User: The target is a pentapeptide repeat-containing protein from Deinococcus.

Target sequence: MSGARLEDAALERVQFTDCRLLGLQAAHARLRHVALTRVPAPLSVWVKADAVHLRLDDCDLTEAVFMDADLPGLILRACRLPRTDLRGARLAGADLRSSDLRGLRVTPRELEGVTVDATQLPDLAHLLGVRVGESLPDPDALP

Starting binder sequence: RAAIARNRPPGSEILSVTDDPERGRLYALIQNADGTPTVEAYDAETEERIPLSDLKDEWIPIKGL

Predicted structure:
């Protein structure tokens, strides 16, 4: 459903499953324990959303915008985040493990205290000004 | 769905309906006249609205929106 409107929504303990939320308008939404599973939501707008324990599983957030959103306990599992804009979001206790962070728009400030796994760190290295090369062969493993 | 149309708040629009046959319920995502979206629950057999306070610890499924 293109352009779904959830501005100012107040939702608690709601699970959206297999919904198509292209261009979702979720500005100022107040969410508590809300889950999205298998939801394409590219171009969605979450500006100033207040979402406690929001969980997205297998969601597409291409070009979504979270400016000034308050997202404590955010969980993004198996999500795709190209050009997803988290700058200005508050991500206290967020966990991004298993999501594709390539092209994520974020600064180190938003990432303070956020959990990622080791495989995701190369996609964030540019925030520190480093480049990631291919692993070289282990010299001890060579015959 | 006709029960939701008859029992929904005046001036509202139904955005989606999700059937939960195991619990005998229907859930609707509704846009109220003031533009605010909310969720409503209905007993599928009686077609009466169920106050959300009666569902306090339950998860409300919204599918296929």
């Amino acid at each position: 459903m293109s352009g779904a409107r959830l501005e100012d929504a107040a939702l608690e303990r709601v699970q959206f499953t297999d919904c198509r939320l292209l261009g979702l308008q979720a500005a100022h939404a107040r969410l508590r324990h809300v889950a999205l599973t298998r939801v394409p939501a590219p171009l969605s707008v979450w500006v100033k959303a207040d979402a406690v324990h929001l969980r997205l599983d297998d969601c597409d957030l291409t070009e979504a915008v979270f400016m000034d959103a308050d997202l404590p306990g955010l969980i993004l599992r198996a999500c795709r985040l190209p050009r997803t804009d988290l700058r200005g979001a508050r991500l206290a206790g967020a966990d991004l493990r298993s999501s594709d962070l390539r092209g994520l728009r974020v600064t180190p400030r938003e990432l303070e205290g956020v959990t990622v796994d080791a495989t995701q760190l190369p996609d964030l290295a540019h925030l520190l000004g480093v480049r990631v090369g291919e692993s070289l062969p282990d010299p001890d493993a060579l015959p | 769905r006709a029960a939701i149309a008859r029992n929904r708040p005046p001036g509202s629009e139904i955005l989606s309906v999700t059937d939960d046959p195991e619990r005998g319920r229907l859930y609707a995502l509704i846009q109220n006249a003031d533009g605010t979206p909310t969720v409503e629950a209905y007993d599928a057999e009686t077609e009466e609205r169920i106050p959300l306070s009666d569902l306090k610890d339950e998860w409300i499924p919204i599918k296929g929106l």

However plausible, the structures and binding effects discussed here are computed, not measured.

What does Leu52Arg do in the binder?

Advisor: Leu52 lies in a loop and has no stable contact with the target. The replacement is predicted to be strongly beneficial, and this variant becomes the parent. Arg52 hydrogen-bonds to the backbone of target Glu12 and rests against Glu12 and Arg13, while binder Val39 gains contact with target Leu11 and Val14. These gains probably outweigh any repulsion between the two arginines.

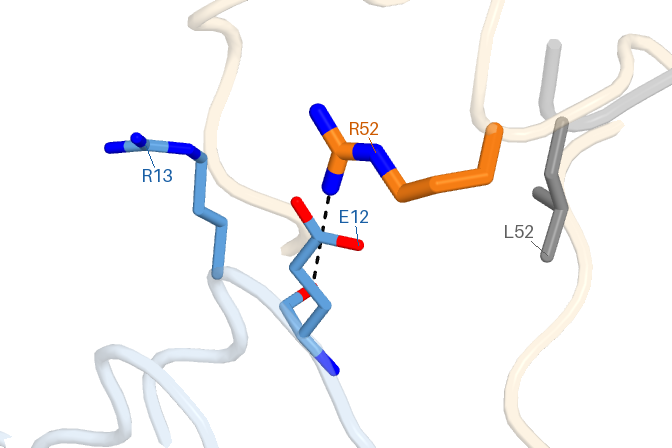
Leu52Arg beside target Glu12 and Arg13, with the old side chain gray, the new one orange and target residues blue. In every panel, a dashed line is a polar contact in that particular model; a bond that most other predictions lack is treated as absent in the text.

User: What about Arg52Lys in that parent?

Advisor: Arg52 touches target Glu12 and Arg13 and bonds to the Glu12 backbone. Lysine is predicted to be deleterious, so arginine stays. Lys52 keeps the charge but makes no lasting contact, suggesting that arginine's flat, hydrogen-bonding guanidinium group matters more than charge alone.

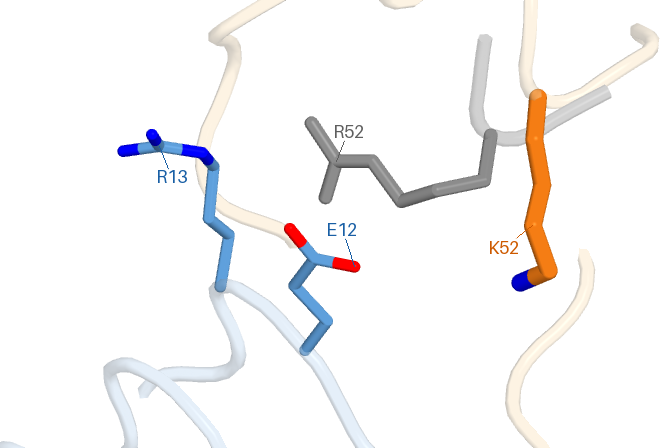
Arg52Lys beside target Glu12 and Arg13.

User: How does Trp59Arg fare?

Advisor: Trp59, in a binder loop, covers target Arg13, Val14, Gln15, His33, Val34 and Ala35. The replacement is predicted to be severely damaging and is dropped. Arg59 only grazes part of this patch, and binder Arg52 stops resting against target Glu12 and Arg13. The partly nonpolar surface probably suits a broad ring better than a flexible, charged chain.

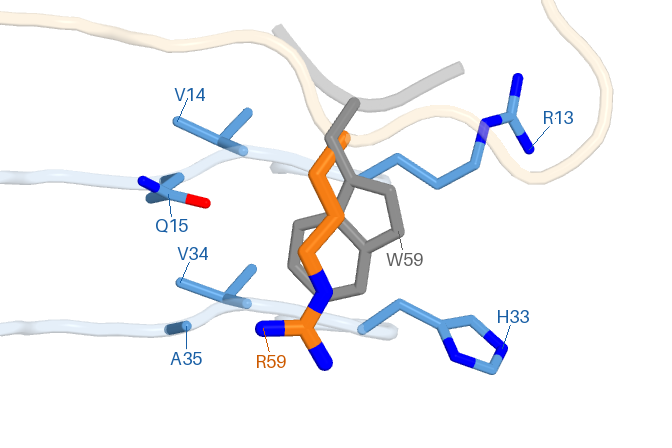
Trp59Arg with target Arg13 to Gln15 and His33 to Ala35.

User: And Ser53Ala?

Advisor: The binder's loop residue Ser53 has no steady partner on the target. This variant is predicted to be neutral, and the parent is unchanged. Alanine finds no partner either, so the hydroxyl appears dispensable.

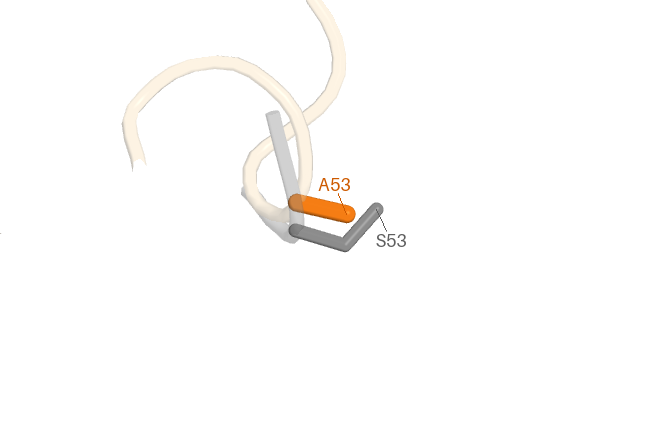
Ser53Ala, with no target residue near enough to draw.

User: What happens with Arg52Ala?

Advisor: Arg52 supplies the backbone bond to target Glu12 and also lies against Arg13. Alanine is predicted to be highly deleterious and is not kept. Ala52 makes no stable contact, and binder Val39 loses target Leu11. The arginine may therefore help seat other parts of the binder too.

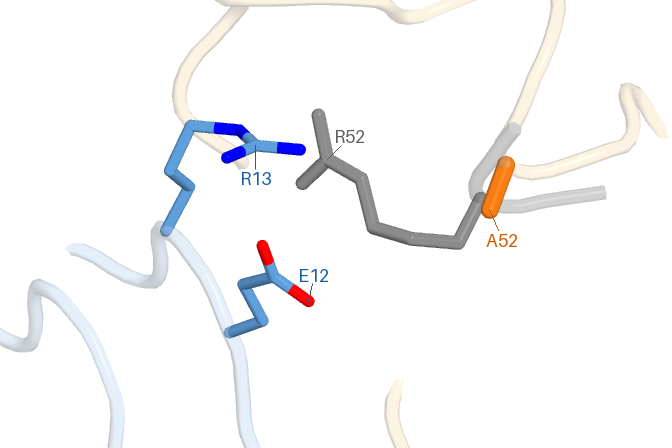
Arg52Ala beside target Glu12 and Arg13.

User: What does Ile62Lys do?

Advisor: Ile62, on the binder's fourth strand, forms backbone hydrogen bonds with target Gln15 and Thr17 and leans on Phe16. The replacement is predicted to be severely damaging, so isoleucine stays. The variant cannot be placed reliably on the target. Putting a charge against the hydrophobic Phe16 plausibly disrupts the strand pairing.

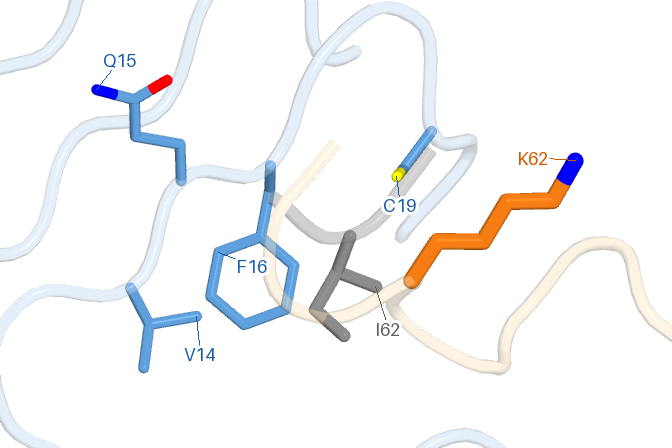
Ile62Lys with target Val14, Gln15, Phe16 and Cys19.

User: And Ile60Lys?

Advisor: On the same strand, Ile60 pairs its backbone with target Arg13 and Gln15. Lysine here is predicted to be strongly deleterious, and the parent stands. No dependable binding arrangement emerges. Losing a strand-favoring side chain or adding positive charge near target Arg13 could be responsible.

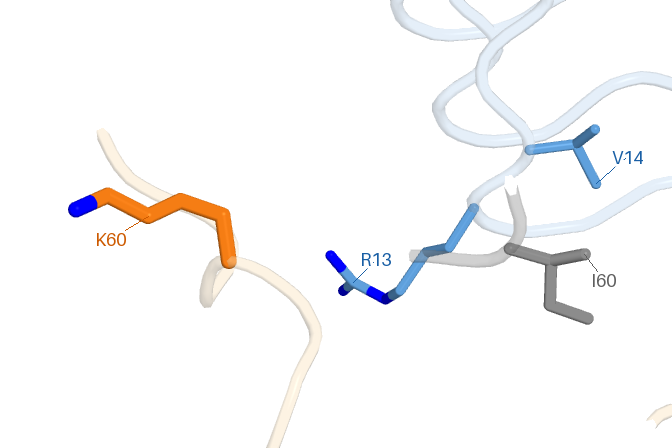
Ile60Lys overlaid on the parent's pose, with target Arg13 and Val14.

User: How about Lys63Phe?

Advisor: Lys63, also on the fourth strand, only brushes target Thr17 and Cys19. The replacement is predicted to be damaging and is set aside. Phe63 does settle against Thr17, so the contacts do not explain the decline.

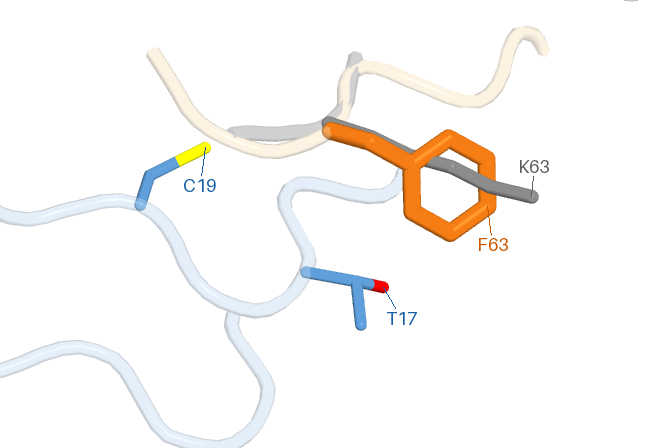
Lys63Phe beside target Thr17 and Cys19.

User: What comes of Val39Ala?

Advisor: Val39, on the binder's third strand, touches target Leu11 and Val14. Alanine is predicted to be advantageous, and this variant, which retains Arg52, becomes the parent. Ala39 touches only Val14, but binder Pro37 gains a backbone hydrogen bond with target Ala10. The smaller side chain probably lets the backbones approach more closely.

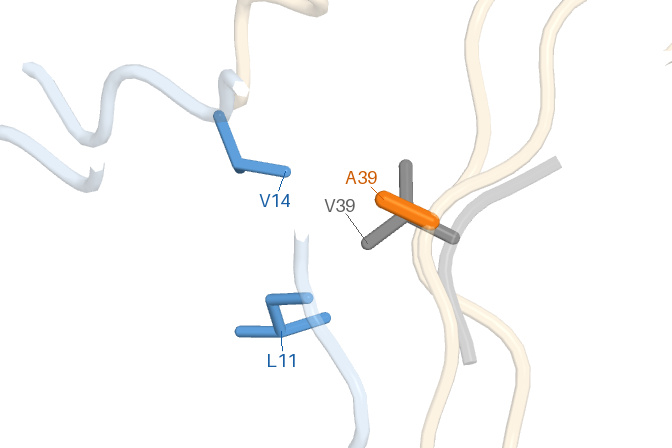
Val39Ala beside target Leu11 and Val14.

User: What does Pro37Ala do to this parent?

Advisor: Pro37, on the third strand, rests on target Leu6 and Ala9 and bonds to the Ala10 backbone. The replacement is predicted to be tolerated without gain, so proline stays. Ala37 loses Leu6 but keeps Ala9 and the hydrogen bond, suggesting that the ring is not essential.

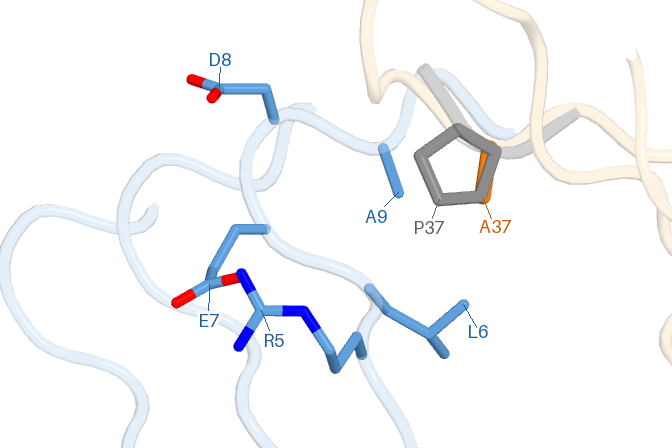
Pro37Ala with target Arg5 through Ala9.

User: And Leu65Pro?

Advisor: The binder's terminal Leu65 nestles among target Met1, Phe16, Cys19 and Leu21, with a backbone hydrogen bond to Arg20. Proline is predicted to be deleterious and is not adopted. Pro65 holds none of these contacts, probably because it lacks leucine's reach into the hydrophobic cluster and constrains the backbone.

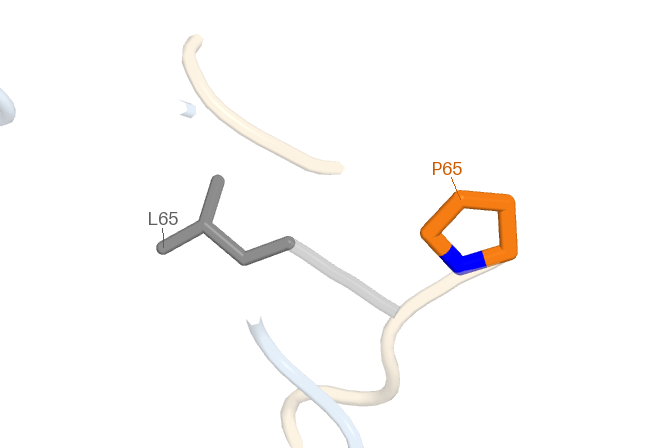
Leu65Pro with the parent overlaid on the variant's pose and no target residue near enough to draw.

User: What about Glu58Phe?

Advisor: Glu58, in a binder loop, has only glancing contact with target Arg13. The effect is predicted to be neutral, leaving the parent as it is. Phe58 likewise just skims Arg13, and binder Trp59 loses target Gln15. Position 58 seems too peripheral for either a charge or a ring to matter much.

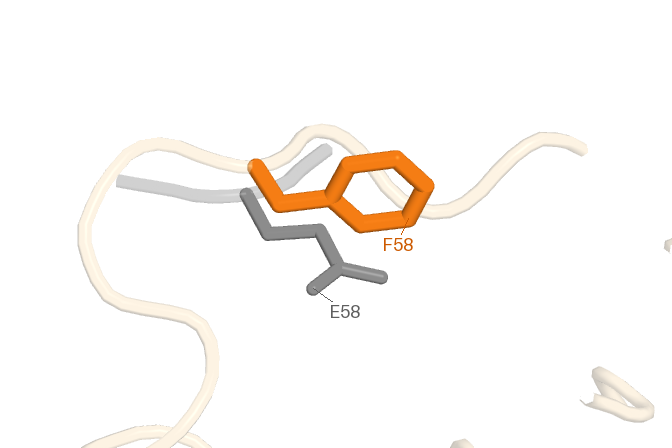
Glu58Phe, with no target residue close enough to show.

User: How does Leu29Ile fare?

Advisor: In the parent, Leu29 on the second strand lightly touches target Leu6, Leu11 and Phe16. Isoleucine is predicted to be tolerated, but is not carried forward. It grazes just Leu6 and Leu11. Binder Glu13 gains a salt bridge with target Arg5, while binder Ala39 loses target Val14 and binder Gly64 loses its bond to target Thr17. These shifts may cancel out.

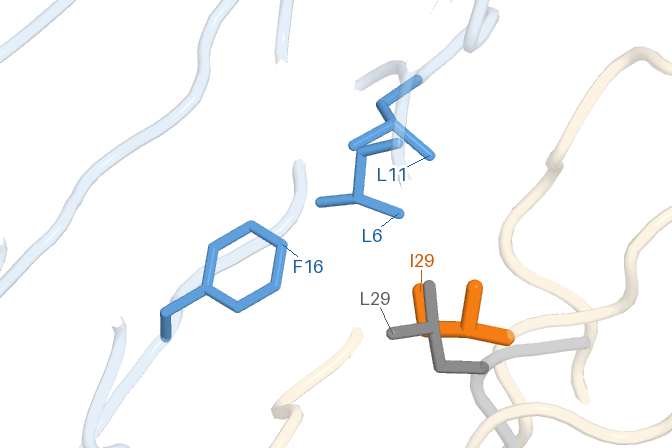
Leu29Ile with target Leu6, Leu11 and Phe16.

User: What does Ala39Asp do?

Advisor: Binder Ala39 sits against target Val14. Aspartate is predicted to be severely damaging, so alanine remains. The variant has no trustworthy placement on the target. A likely cause is the cost of burying a carboxylate beside the nonpolar Leu11 and Val14 of the target.

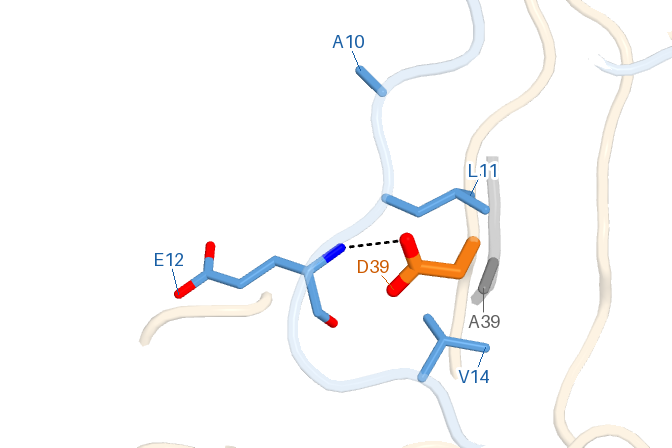
Ala39Asp with target Ala10, Leu11, Glu12 and Val14.

User: And Ala39Leu?

Advisor: The starting point is again alanine's contact with target Val14. This replacement is predicted to be highly deleterious and is discarded. Leu39 still touches Val14, but binder Leu65 loses target Leu21. With alanine favored over both valine and leucine, extra bulk here probably pushes the binder out of position.

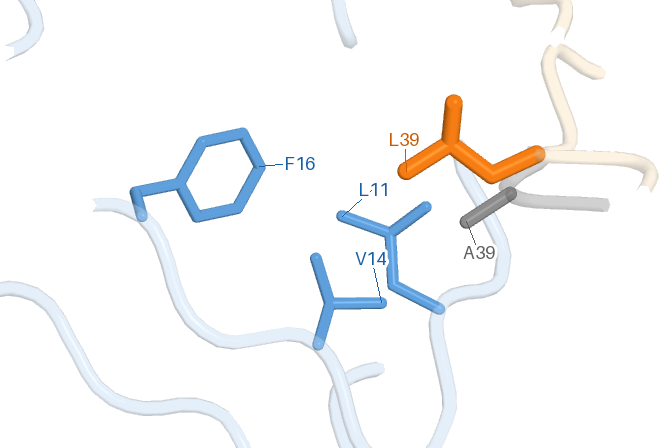
Ala39Leu with target Leu11, Val14 and Phe16.

User: What happens with Lys63Glu?

Advisor: Binder Lys63 skims target Thr17 and Cys19. Reversing its charge is predicted to be neutral, and lysine stays. Glu63 makes the same faint contacts, so the position seems to accept a flexible polar residue of either charge more readily than phenylalanine.

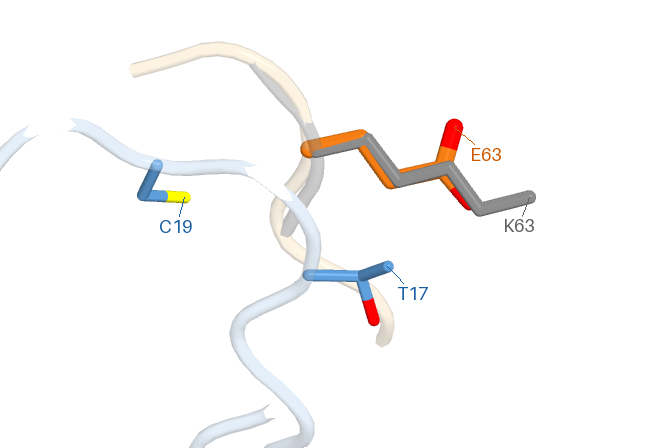
Lys63Glu beside target Thr17 and Cys19.

User: How about Gly64Asn?

Advisor: Gly64, in the binder's terminal loop, shares a backbone hydrogen bond with target Thr17. Asparagine is predicted to be tolerated with no advantage, so the parent keeps glycine. Asn64 preserves the bond, which apparently does not depend on glycine's flexibility.

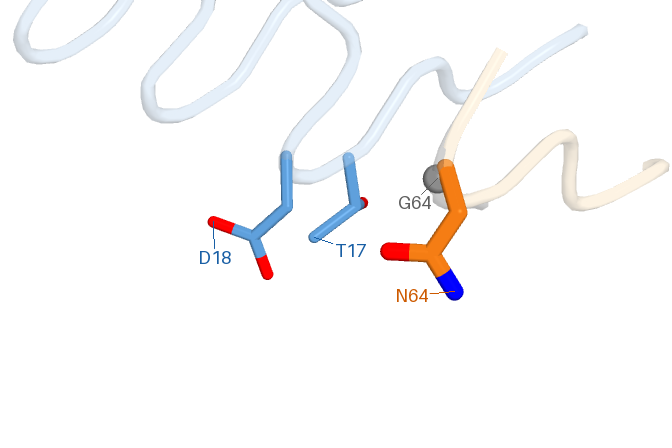
Gly64Asn beside target Thr17 and Asp18.

User: What does Ile62Lys do now that the parent carries Ala39?

Advisor: Ile62 still pairs with target Gln15 and Thr17 and lies against Phe16. The replacement is again predicted to be severely damaging and is rejected. Once more no reliable arrangement emerges, suggesting that Ala39 cannot compensate for a charge at this hydrophobic site.

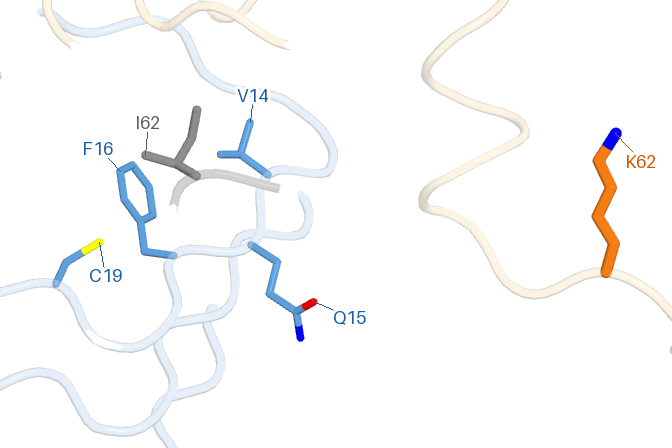
Ile62Lys overlaid on the parent's pose, with target Val14, Gln15, Phe16 and Cys19.

User: And Pro61Met?

Advisor: Pro61, on the binder's fourth strand, makes marginal contact with target Gln15. This variant is predicted to be neutral and is not kept. Met61 does no more than brush Gln15, probably because side chains alternate along a strand and this one faces away from the hydrophobic surface.

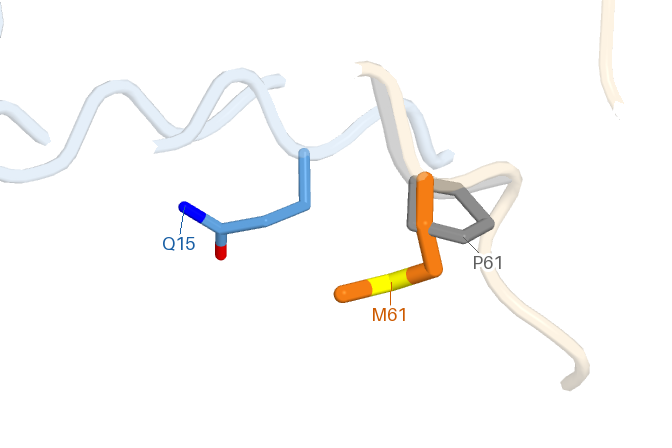
Pro61Met beside target Gln15.

User: Which design comes out best, and what does this target want from a binder?

Advisor: The best design carries Leu52Arg and Val39Ala. It is predicted to be far better than the start, with a confidently modelled interface.

Final sequence: RAAIARNRPPGSEILSVTDDPERGRLYALIQNADGTPTAEAYDAETEERIPRSDLKDEWIPIKGL

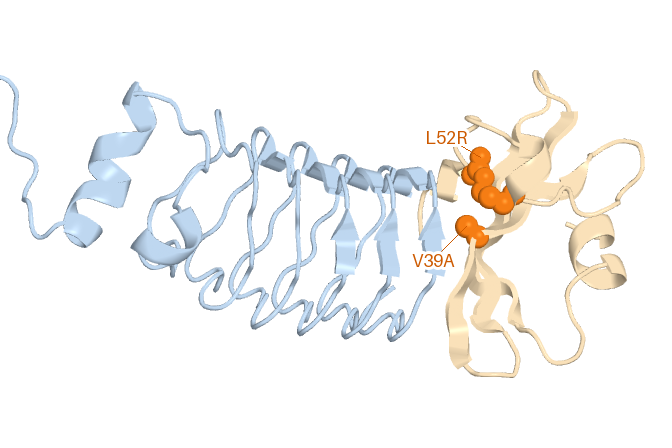
The whole final complex, with the target pale blue, the binder pale orange and the side chains that differ from the start as orange spheres.

The predictions favor a binder that pairs backbone to backbone with the target. Binder Ile60, Ile62, Gly64 and Leu65 run along target Arg13, Gln15, Thr17 and Arg20, and binder Pro37 bonds to target Ala10.

Hydrophobic side chains appear to support this pairing: Trp59 over the target patch around Val14 and His33, Ile62 against target Phe16, and Leu65 among target Met1, Phe16, Cys19 and Leu21. Binder position 39 does best with a small, nonpolar alanine facing target Val14, and position 52 with an arginine reaching the backbone of target Glu12.

The predictions disfavor lysine at binder positions 60 and 62, arginine at 59, bulk or aspartate at 39, phenylalanine at 63, proline at 65 and the loss of Arg52. Positions 29, 37, 53, 58, 61 and 64 accept the replacements tried, as 63 accepts glutamate, but with no predicted gain.